# Substitutions in a minibinder against a DUF4864 protein

The target is a DUF4864 domain-containing protein from Haloferacales.

Target sequence: MNEQYRRHGLPRPTPERSPAEVVELQLESLERNDNPYLGSGIETTYAFASAKRRRASGSLERFTRAARSDVYRPLLDYDRAATTPVEVSGDTARQEVVVVTPDGEEVRYEFRLSRQRGGEHDGCWLTDDIVPME

Starting binder sequence: RRLRRLTIREAPPATPSVLRRPDDDDALAVRLDGFVVDFPGRIDPDELADLLEFARRVYERIERRAR

A model of the two together, with the target as the first chain:
Amino acid sequence: MNEQYRRHGLPRPTPERSPAEVVELQLESLERNDNPYLGSGIETTYAFASAKRRRASGSLERFTRAARSDVYRPLLDYDRAATTPVEVSGDTARQEVVVVTPDGEEVRYEFRLSRQRGGEHDGCWLTDDIVPME
Amino acid sequence: RRLRRLTIREAPPATPSVLRRPDDDDALAVRLDGFVVDFPGRIDPDELADLLEFARRVYERIERRAR
Repeated sequence: MNEQYRRHGLPRPTPERSPAEVVELQLESLERNDNPYLGSGIETTYAFASAKRRRASGSLERFTRAARSDVYRPLLDYDRAATTPVEVSGDTARQEVVVVTPDGEEVRYEFRLSRQRGGEHDGCWLTDDIVPME
Repeated sequence: RRLRRLTIREAPPATPSVLRRPDDDDALAVRLDGFVVDFPGRIDPDELADLLEFARRVYERIERRAR
């Protein structure tokens, strides 16, 4: 458990958060990835990652490296973002996001989320995948 | 604080207009031809035109793929 995360009051999953709010919190955190501390935006994204996504990533270290890769770097410290309305189907949700990097590159992603059934995050919407789109 | 995020939703074609959201004094919607841009917070007036142009480009990109 990341003690630094708790000390700075980063957002945490709760059942009251809608899937759109979960995406918005991640985008807000990633907009200033190093506020309040280095990599806190990525840590927030990891806090909202489903168990499925955490297993696919392996470790927080590997998750962090992936977040800084060429594919996902446009989400870090982006200049602006646009979203479409979230589309919910049962316990799954999808939301399109386009970010613009400070150098003007427009990059599209689809956030894919699921509502957790059982376990530590019962009733919470968590992110299963962030898929690059064309 | 500077607004950097917006939402775009499809809408019937209409004359451009500004819509106030009755349940949130800081929220603003701008209706354009074929879509609505929702601004969940305050807009810097100096940035509005750029944000609307950004929203138009995003709408066209998403509309194109939806076909």

All structures and changes in binding here are computed predictions, not measurements.

## Variant 1: L6Q and F54Y

Per the model, L6Q with F54Y probably impairs recognition of the target. In the starting binder, strand residue L6 forms backbone hydrogen bonds with target A81 and T83 and rests against A82, while helix residue F54 covers target R80, A81, A82 and V100. The variant has no reliable bound structure. Both substitutions bring polar groups to a largely nonpolar patch, so either could be responsible. The starting design remains the running best.

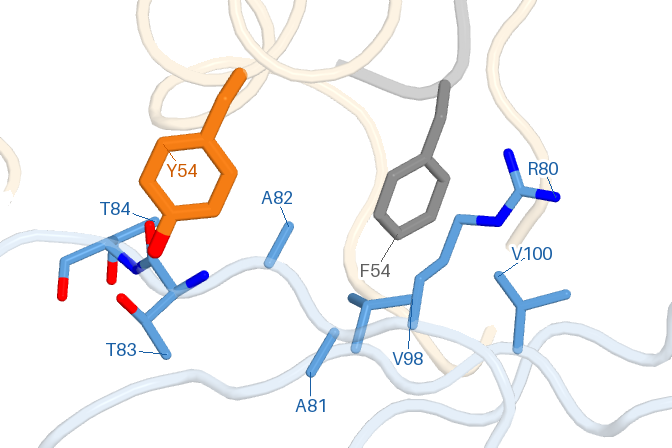
F54Y, overlaid on the earlier design's pose near target R80, A81, A82 and V100, with the old side chain gray, the new one orange and target residues blue. Only one of the repeated predictions is pictured each time, with dashes for its possible hydrogen bonds; the text goes by what most predictions agree on, which may be fewer bonds.

## Variant 2: V58W

I'd call V58W a predicted loser for binding the target. On the binder's helix, V58 sits against target A82 and V98, and with tryptophan there the model cannot place the binder with confidence. The indole ring is probably too large for the space valine fills, and V58 stays.

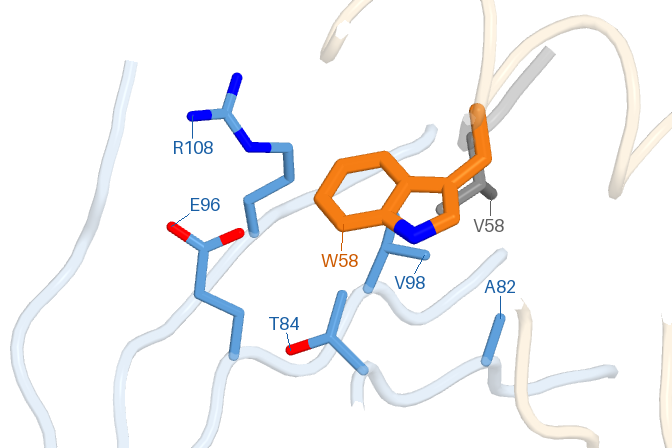
V58W near target A82, T84, E96, V98 and R108.

## Variant 3: F54L

Bottom line on F54L: predicted binding is about the same. Leucine reaches target R80, A81, A82 and V100 as phenylalanine does, which suggests that an aromatic ring is not essential. Other contacts shift both ways: binder R4 picks up target D79, for instance, while binder V58 loses target A82. The running best keeps F54.

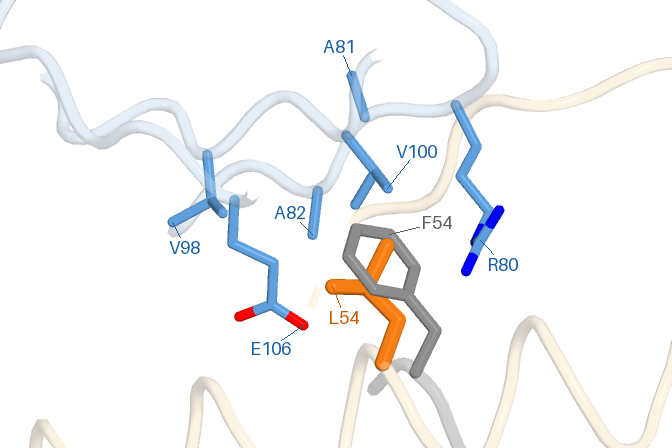
F54L beside target R80, A81, A82 and V100.

## Variant 4: L3A

Per the model, L3A probably enhances recognition of the target. Position 3 lies in the loop before the binder's first strand, and neither leucine nor alanine makes a lasting contact with the target here, so the contacts do not explain the gain. L3A is carried forward in the new running best.

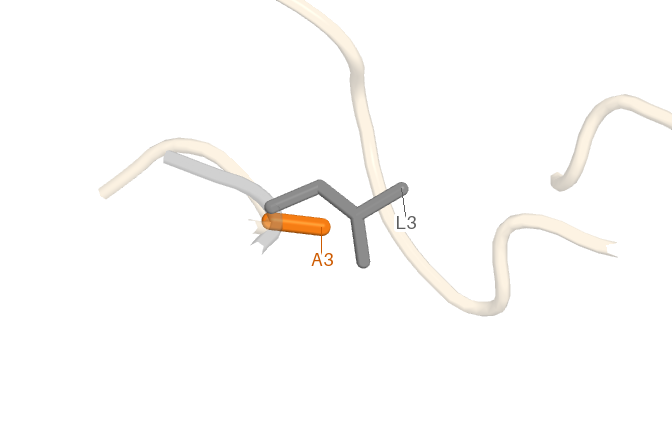
L3A, with no target residue near enough to draw.

## Variant 5: R5K and F54D

I'd call R5K with F54D a heavy loser for predicted binding. In the running best, binder R5 forms salt bridges with target E24, E28 and E31 and lies against L27 and Y78. The variant yields no dependable pose. Lysine keeps the charge but has less reach, while aspartate puts a charge where binder F54 covers target A81, A82, V98 and V100. The latter looks costlier, but the effects are not separated, and neither substitution is kept.

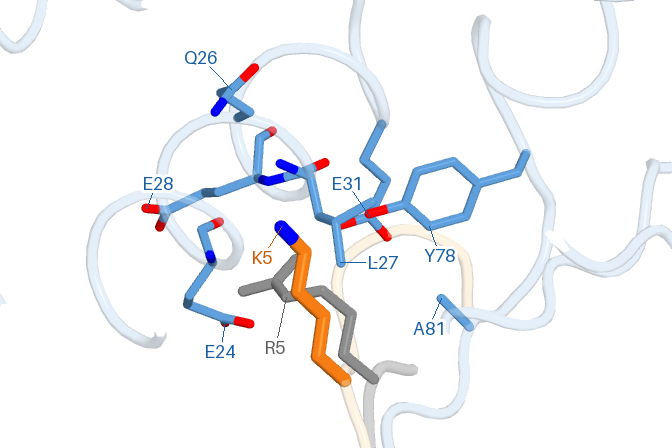
R5K, overlaid on the earlier design's pose, with target E24, L27, E28, E31 and Y78.

## Variant 6: I8L

Bottom line on I8L: poorer predicted binding. Either residue at this binder strand position makes a backbone hydrogen bond with target T83, so the contacts leave the loss unexplained. One possibility is that isoleucine, being branched at its beta carbon, holds the strand's shape better. I8 stays.

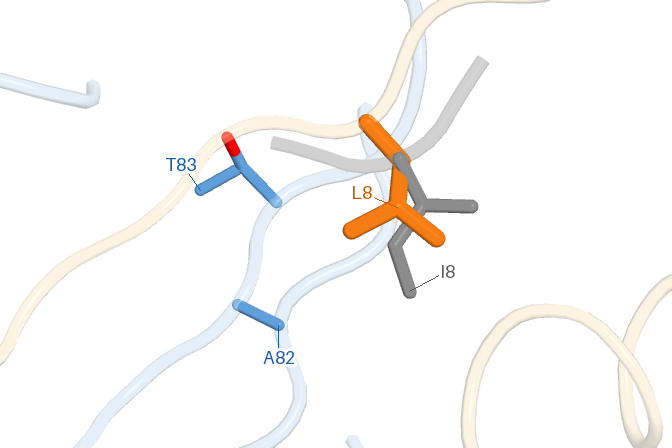
I8L next to target A82 and T83.

## Variant 7: A14G

Per the model, A14G probably leaves recognition of the target intact. This binder loop position has no persistent target contact with or without its methyl group, which fits a neutral result. The running best is unchanged.

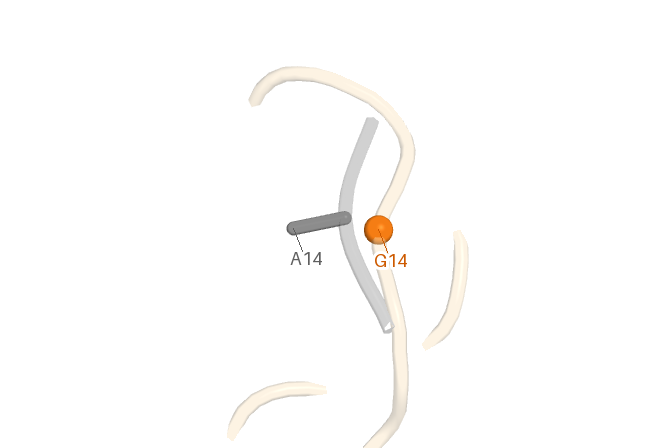
A14G, with no target residue within drawing range.

## Variant 8: R5Y

I'd call R5Y a predicted loser for binding, by a wide margin. Arginine on the binder's first strand pairs with the acidic face of a target helix, at E24, E28 and E31. With tyrosine, no convincing complex emerges. Its ring might lie against target L27 or Y78 but cannot form salt bridges, so the lost positive charge is a likely cause. R5 stays.

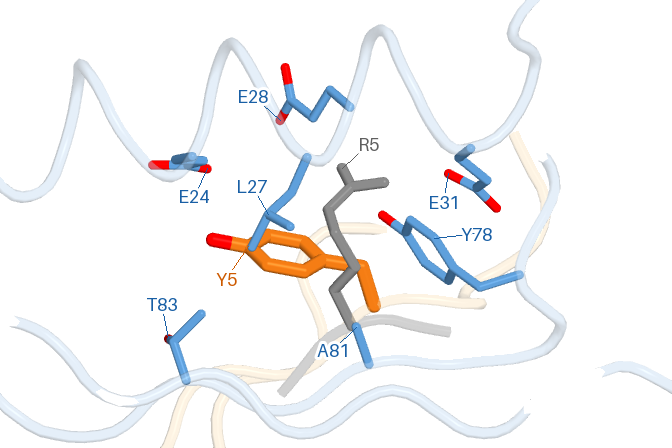
R5Y among target E24, L27, E28, E31 and Y78.

## Variant 9: F54S

Bottom line on F54S: much poorer predicted binding. Binder F54 spans target R80, A81, A82, V98, V100 and E106 in the running best, whereas the serine variant cannot be placed reliably. Serine is probably too short and polar to cover the patch that phenylalanine and leucine both reach. The substitution is dropped.

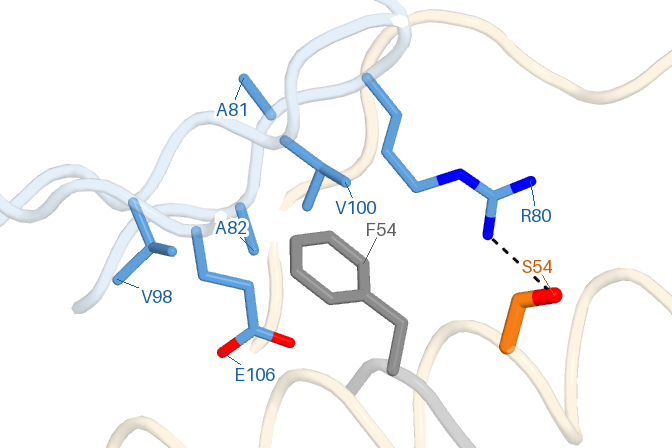
F54S facing target R80, A81, A82, V98, V100 and E106.

## Variant 10: R65K

Per the model, R65K probably leaves recognition of the target as it is. Near the end of the binder's helix, R65 forms a salt bridge with target E96 but also sits near the positive target R108. Lysine loses the bridge and remains close to R108, which suggests that this bridge contributes little. R65 is retained.

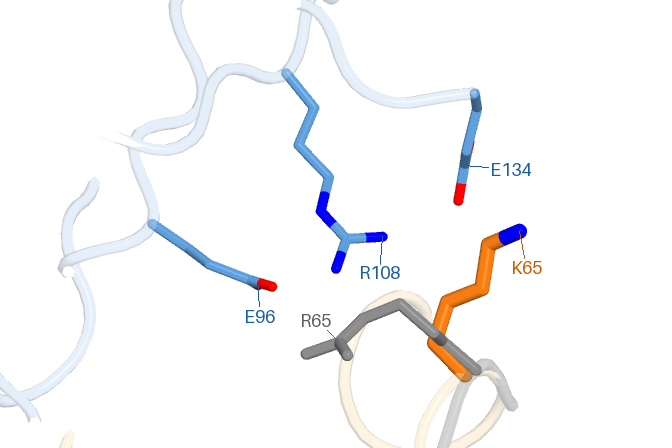
R65K with target E96, R108 and E134.

## Variant 11: L6D and R65N

I'd call L6D with R65N a major loser in predicted binding. The model finds no trustworthy arrangement for this variant. Aspartate brings a charge to where binder L6 meets target A82, and it is also a poor strand former. Asparagine cannot keep binder R65's salt bridge with target E96. Since R65K gives up that bridge at no evident cost, I suspect L6D, though it is not tested alone. Neither is kept.

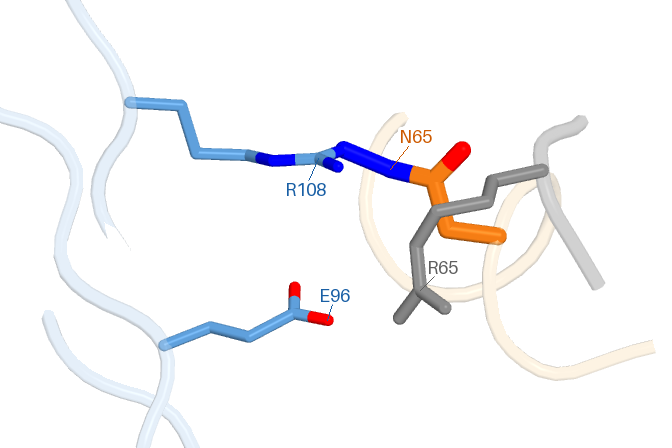
R65N near target E96 and R108.

## Variant 12: L6P

Bottom line on L6P: far poorer computed binding. Binder L6 pairs through its backbone with target A81 and T83, and the proline variant has no well-defined bound position. Proline lacks a backbone amide hydrogen and restricts the chain's shape, so it probably breaks the pairing between the strands. L6 stays.

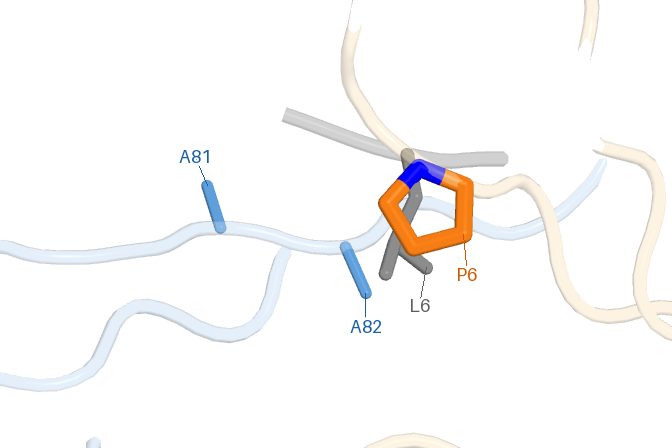
L6P beside target A81 and A82.

## Variant 13: R4Y

Per the model, R4Y probably improves recognition of the target. On the binder's strand, R4 has a salt bridge with target D79 and a backbone hydrogen bond with A81, but it also lies against the positive target R80. Tyrosine keeps the A81 bond and trades the salt bridge for backbone pairing with D79, while binder A3 settles against target E31 and Y78. Less charge repulsion and a longer stretch of paired strand plausibly explain the gain. R4Y joins L3A in the running best.

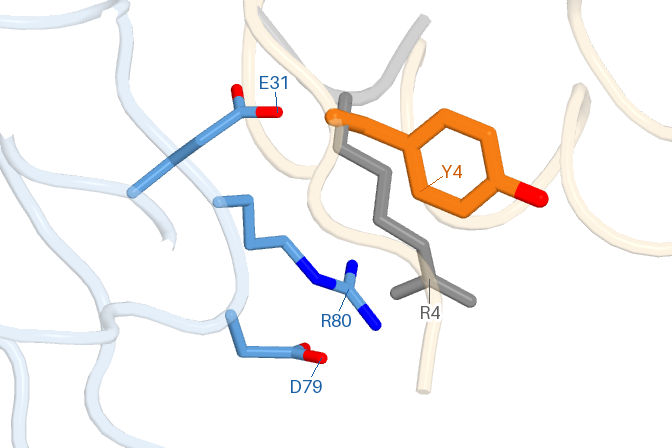
R4Y with target E31, D79 and R80.

## Variant 14: R61K and R65F

I'd call R61K with R65F an expected loser for binding the target. On the binder's helix, R61 lies along target R108, despite their like charges, and hydrogen bonds to the backbone of target E134. Lysine only grazes target E106 and R108. Binder R65 just brushes target M133 and E134 in the running best, and phenylalanine instead rests on R108. That new contact may not make up for those lost at position 61, but the pair cannot be untangled. Both arginines stay.

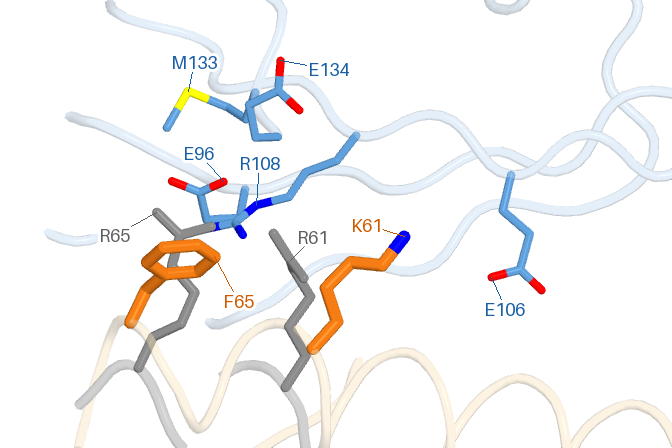
R61K and R65F near target E96, E106, R108, M133 and E134.

## Variant 15: D44E

Bottom line on D44E: modelled binding is essentially unaffected. The substitution lengthens an acidic side chain in a binder loop, and neither version engages the target consistently. It is not carried forward.

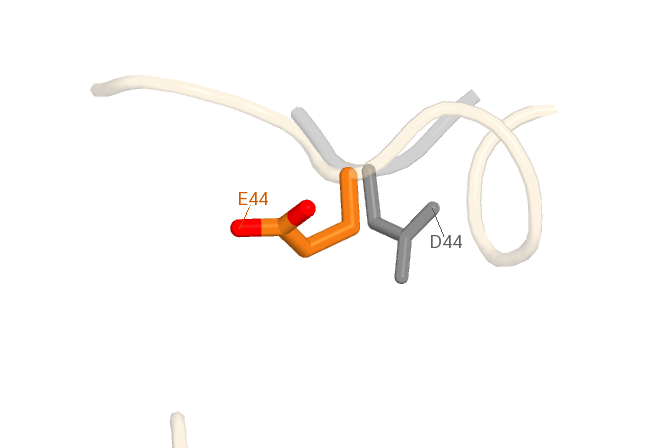
D44E, with no target residue close enough to show.

## Variant 16: A14G and I62V

Per the model, A14G with I62V probably enhances recognition of the target. On the binder's helix, I62 touches target T84, while valine touches both T84 and P85. Binder I8, E10 and F35 also come to rest on P85, perhaps because the smaller side chain allows a closer fit. Binder position 14 still has no lasting target contact, and A14G alone is neutral in an earlier background. That points toward I62V without isolating it. Both enter the running best.

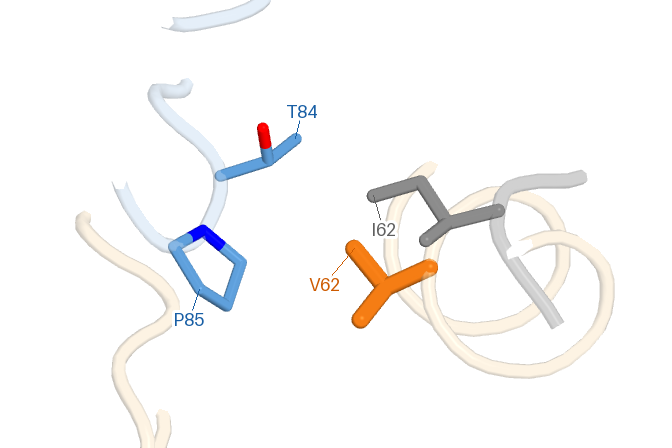
I62V beside target T84 and P85.

## Variant 17: L6V

I'd call L6V neutral for predicted binding. Valine preserves the binder's backbone hydrogen bonds with target A81 and T83 and its contact with A82, although binder R61 loses its bond to target E134. A nonpolar residue that suits a strand appears to be enough here. The running best keeps L6.

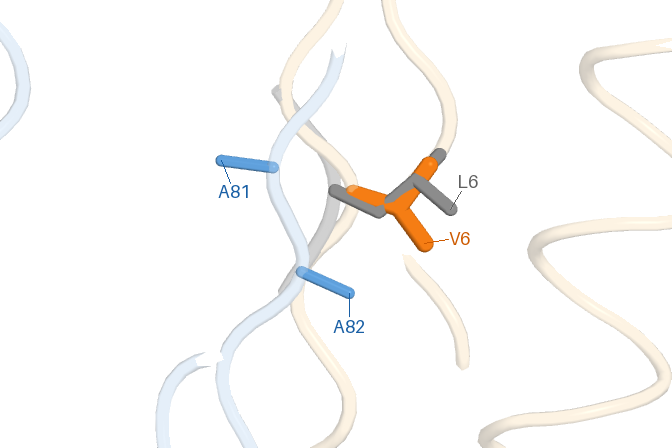
L6V next to target A81 and A82.

## Variant 18: E53A

Bottom line on E53A: little change in expected binding. Although it neighbors F54 on the binder's helix, position 53 makes no sustained target contact as glutamate or alanine, so its charge seems unimportant to the interface. E53 stays.

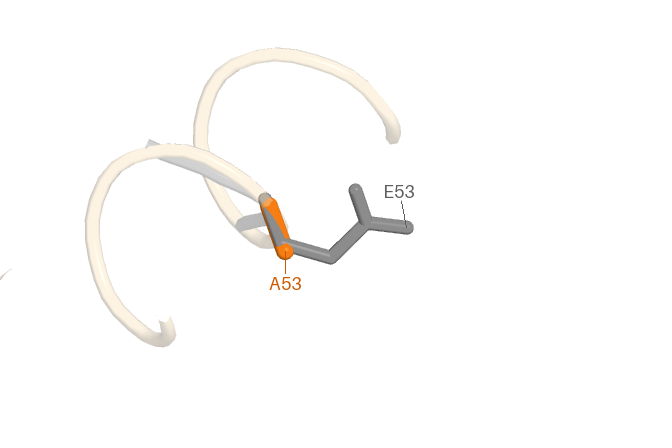
E53A, with no target residue near enough to appear.

## Variant 19: F54I

Per the model, F54I probably impairs recognition of the target severely. Binder F54 covers target R80, A81, A82, V98 and V100, but isoleucine reaches only R80. Binder E10 and F35 also lose target P85, and binder V58 loses target A82, though a salt bridge appears between binder E47 and target R80. Since leucine is tolerated in an earlier background, shape seems to matter as well as hydrophobicity: isoleucine branches next to the backbone and may not extend across the patch. F54 stays.

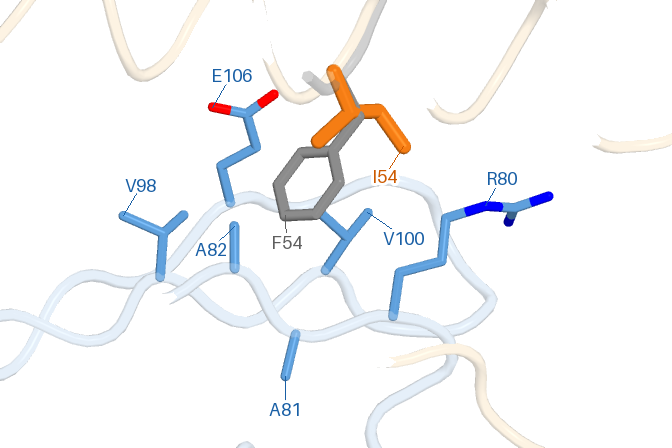
F54I facing target R80, A81, A82, V98 and V100.

## The final design: L3A, R4Y, A14G and I62V

The best design overall is variant 16, which is predicted to bind far better than the starting design.

Final binder sequence: RRAYRLTIREAPPGTPSVLRRPDDDDALAVRLDGFVVDFPGRIDPDELADLLEFARRVYERVERRAR

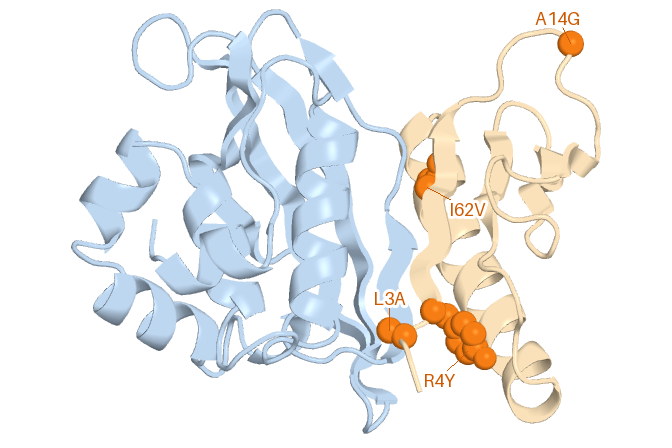
The whole final complex, with the target pale blue, the binder pale orange and the side chains that differ from the start as orange spheres.

## What this target wants from a binder

The predictions favor a binder strand, here positions 4 to 8, whose backbone pairs with target D79, A81 and T83. Along it they prefer tyrosine to arginine at 4, beside target R80, and arginine at 5, facing the acidic helix around target E31. Position 6 accepts nonpolar leucine or valine, and position 8 does better with isoleucine than leucine.

On the binder's helix, they favor phenylalanine or leucine at 54 to cover the patch around target A82 and V100, with compact valines at 58 and 62, although V62 is tested only alongside G14. Arginines at 61 and 65 fare better than the lysine and phenylalanine pair, while lysine at 65 alone is tolerated. Alanine is preferred to leucine at binder position 3, for unclear reasons, and the single substitutions at 14, 44 and 53 make little difference.

The predictions argue against proline at binder position 6, tyrosine in place of the charge at 5, tryptophan at 58, and serine or isoleucine at 54. Glutamine or aspartate at 6 and tyrosine or aspartate at 54 also look unfavorable, though that evidence comes only from paired substitutions.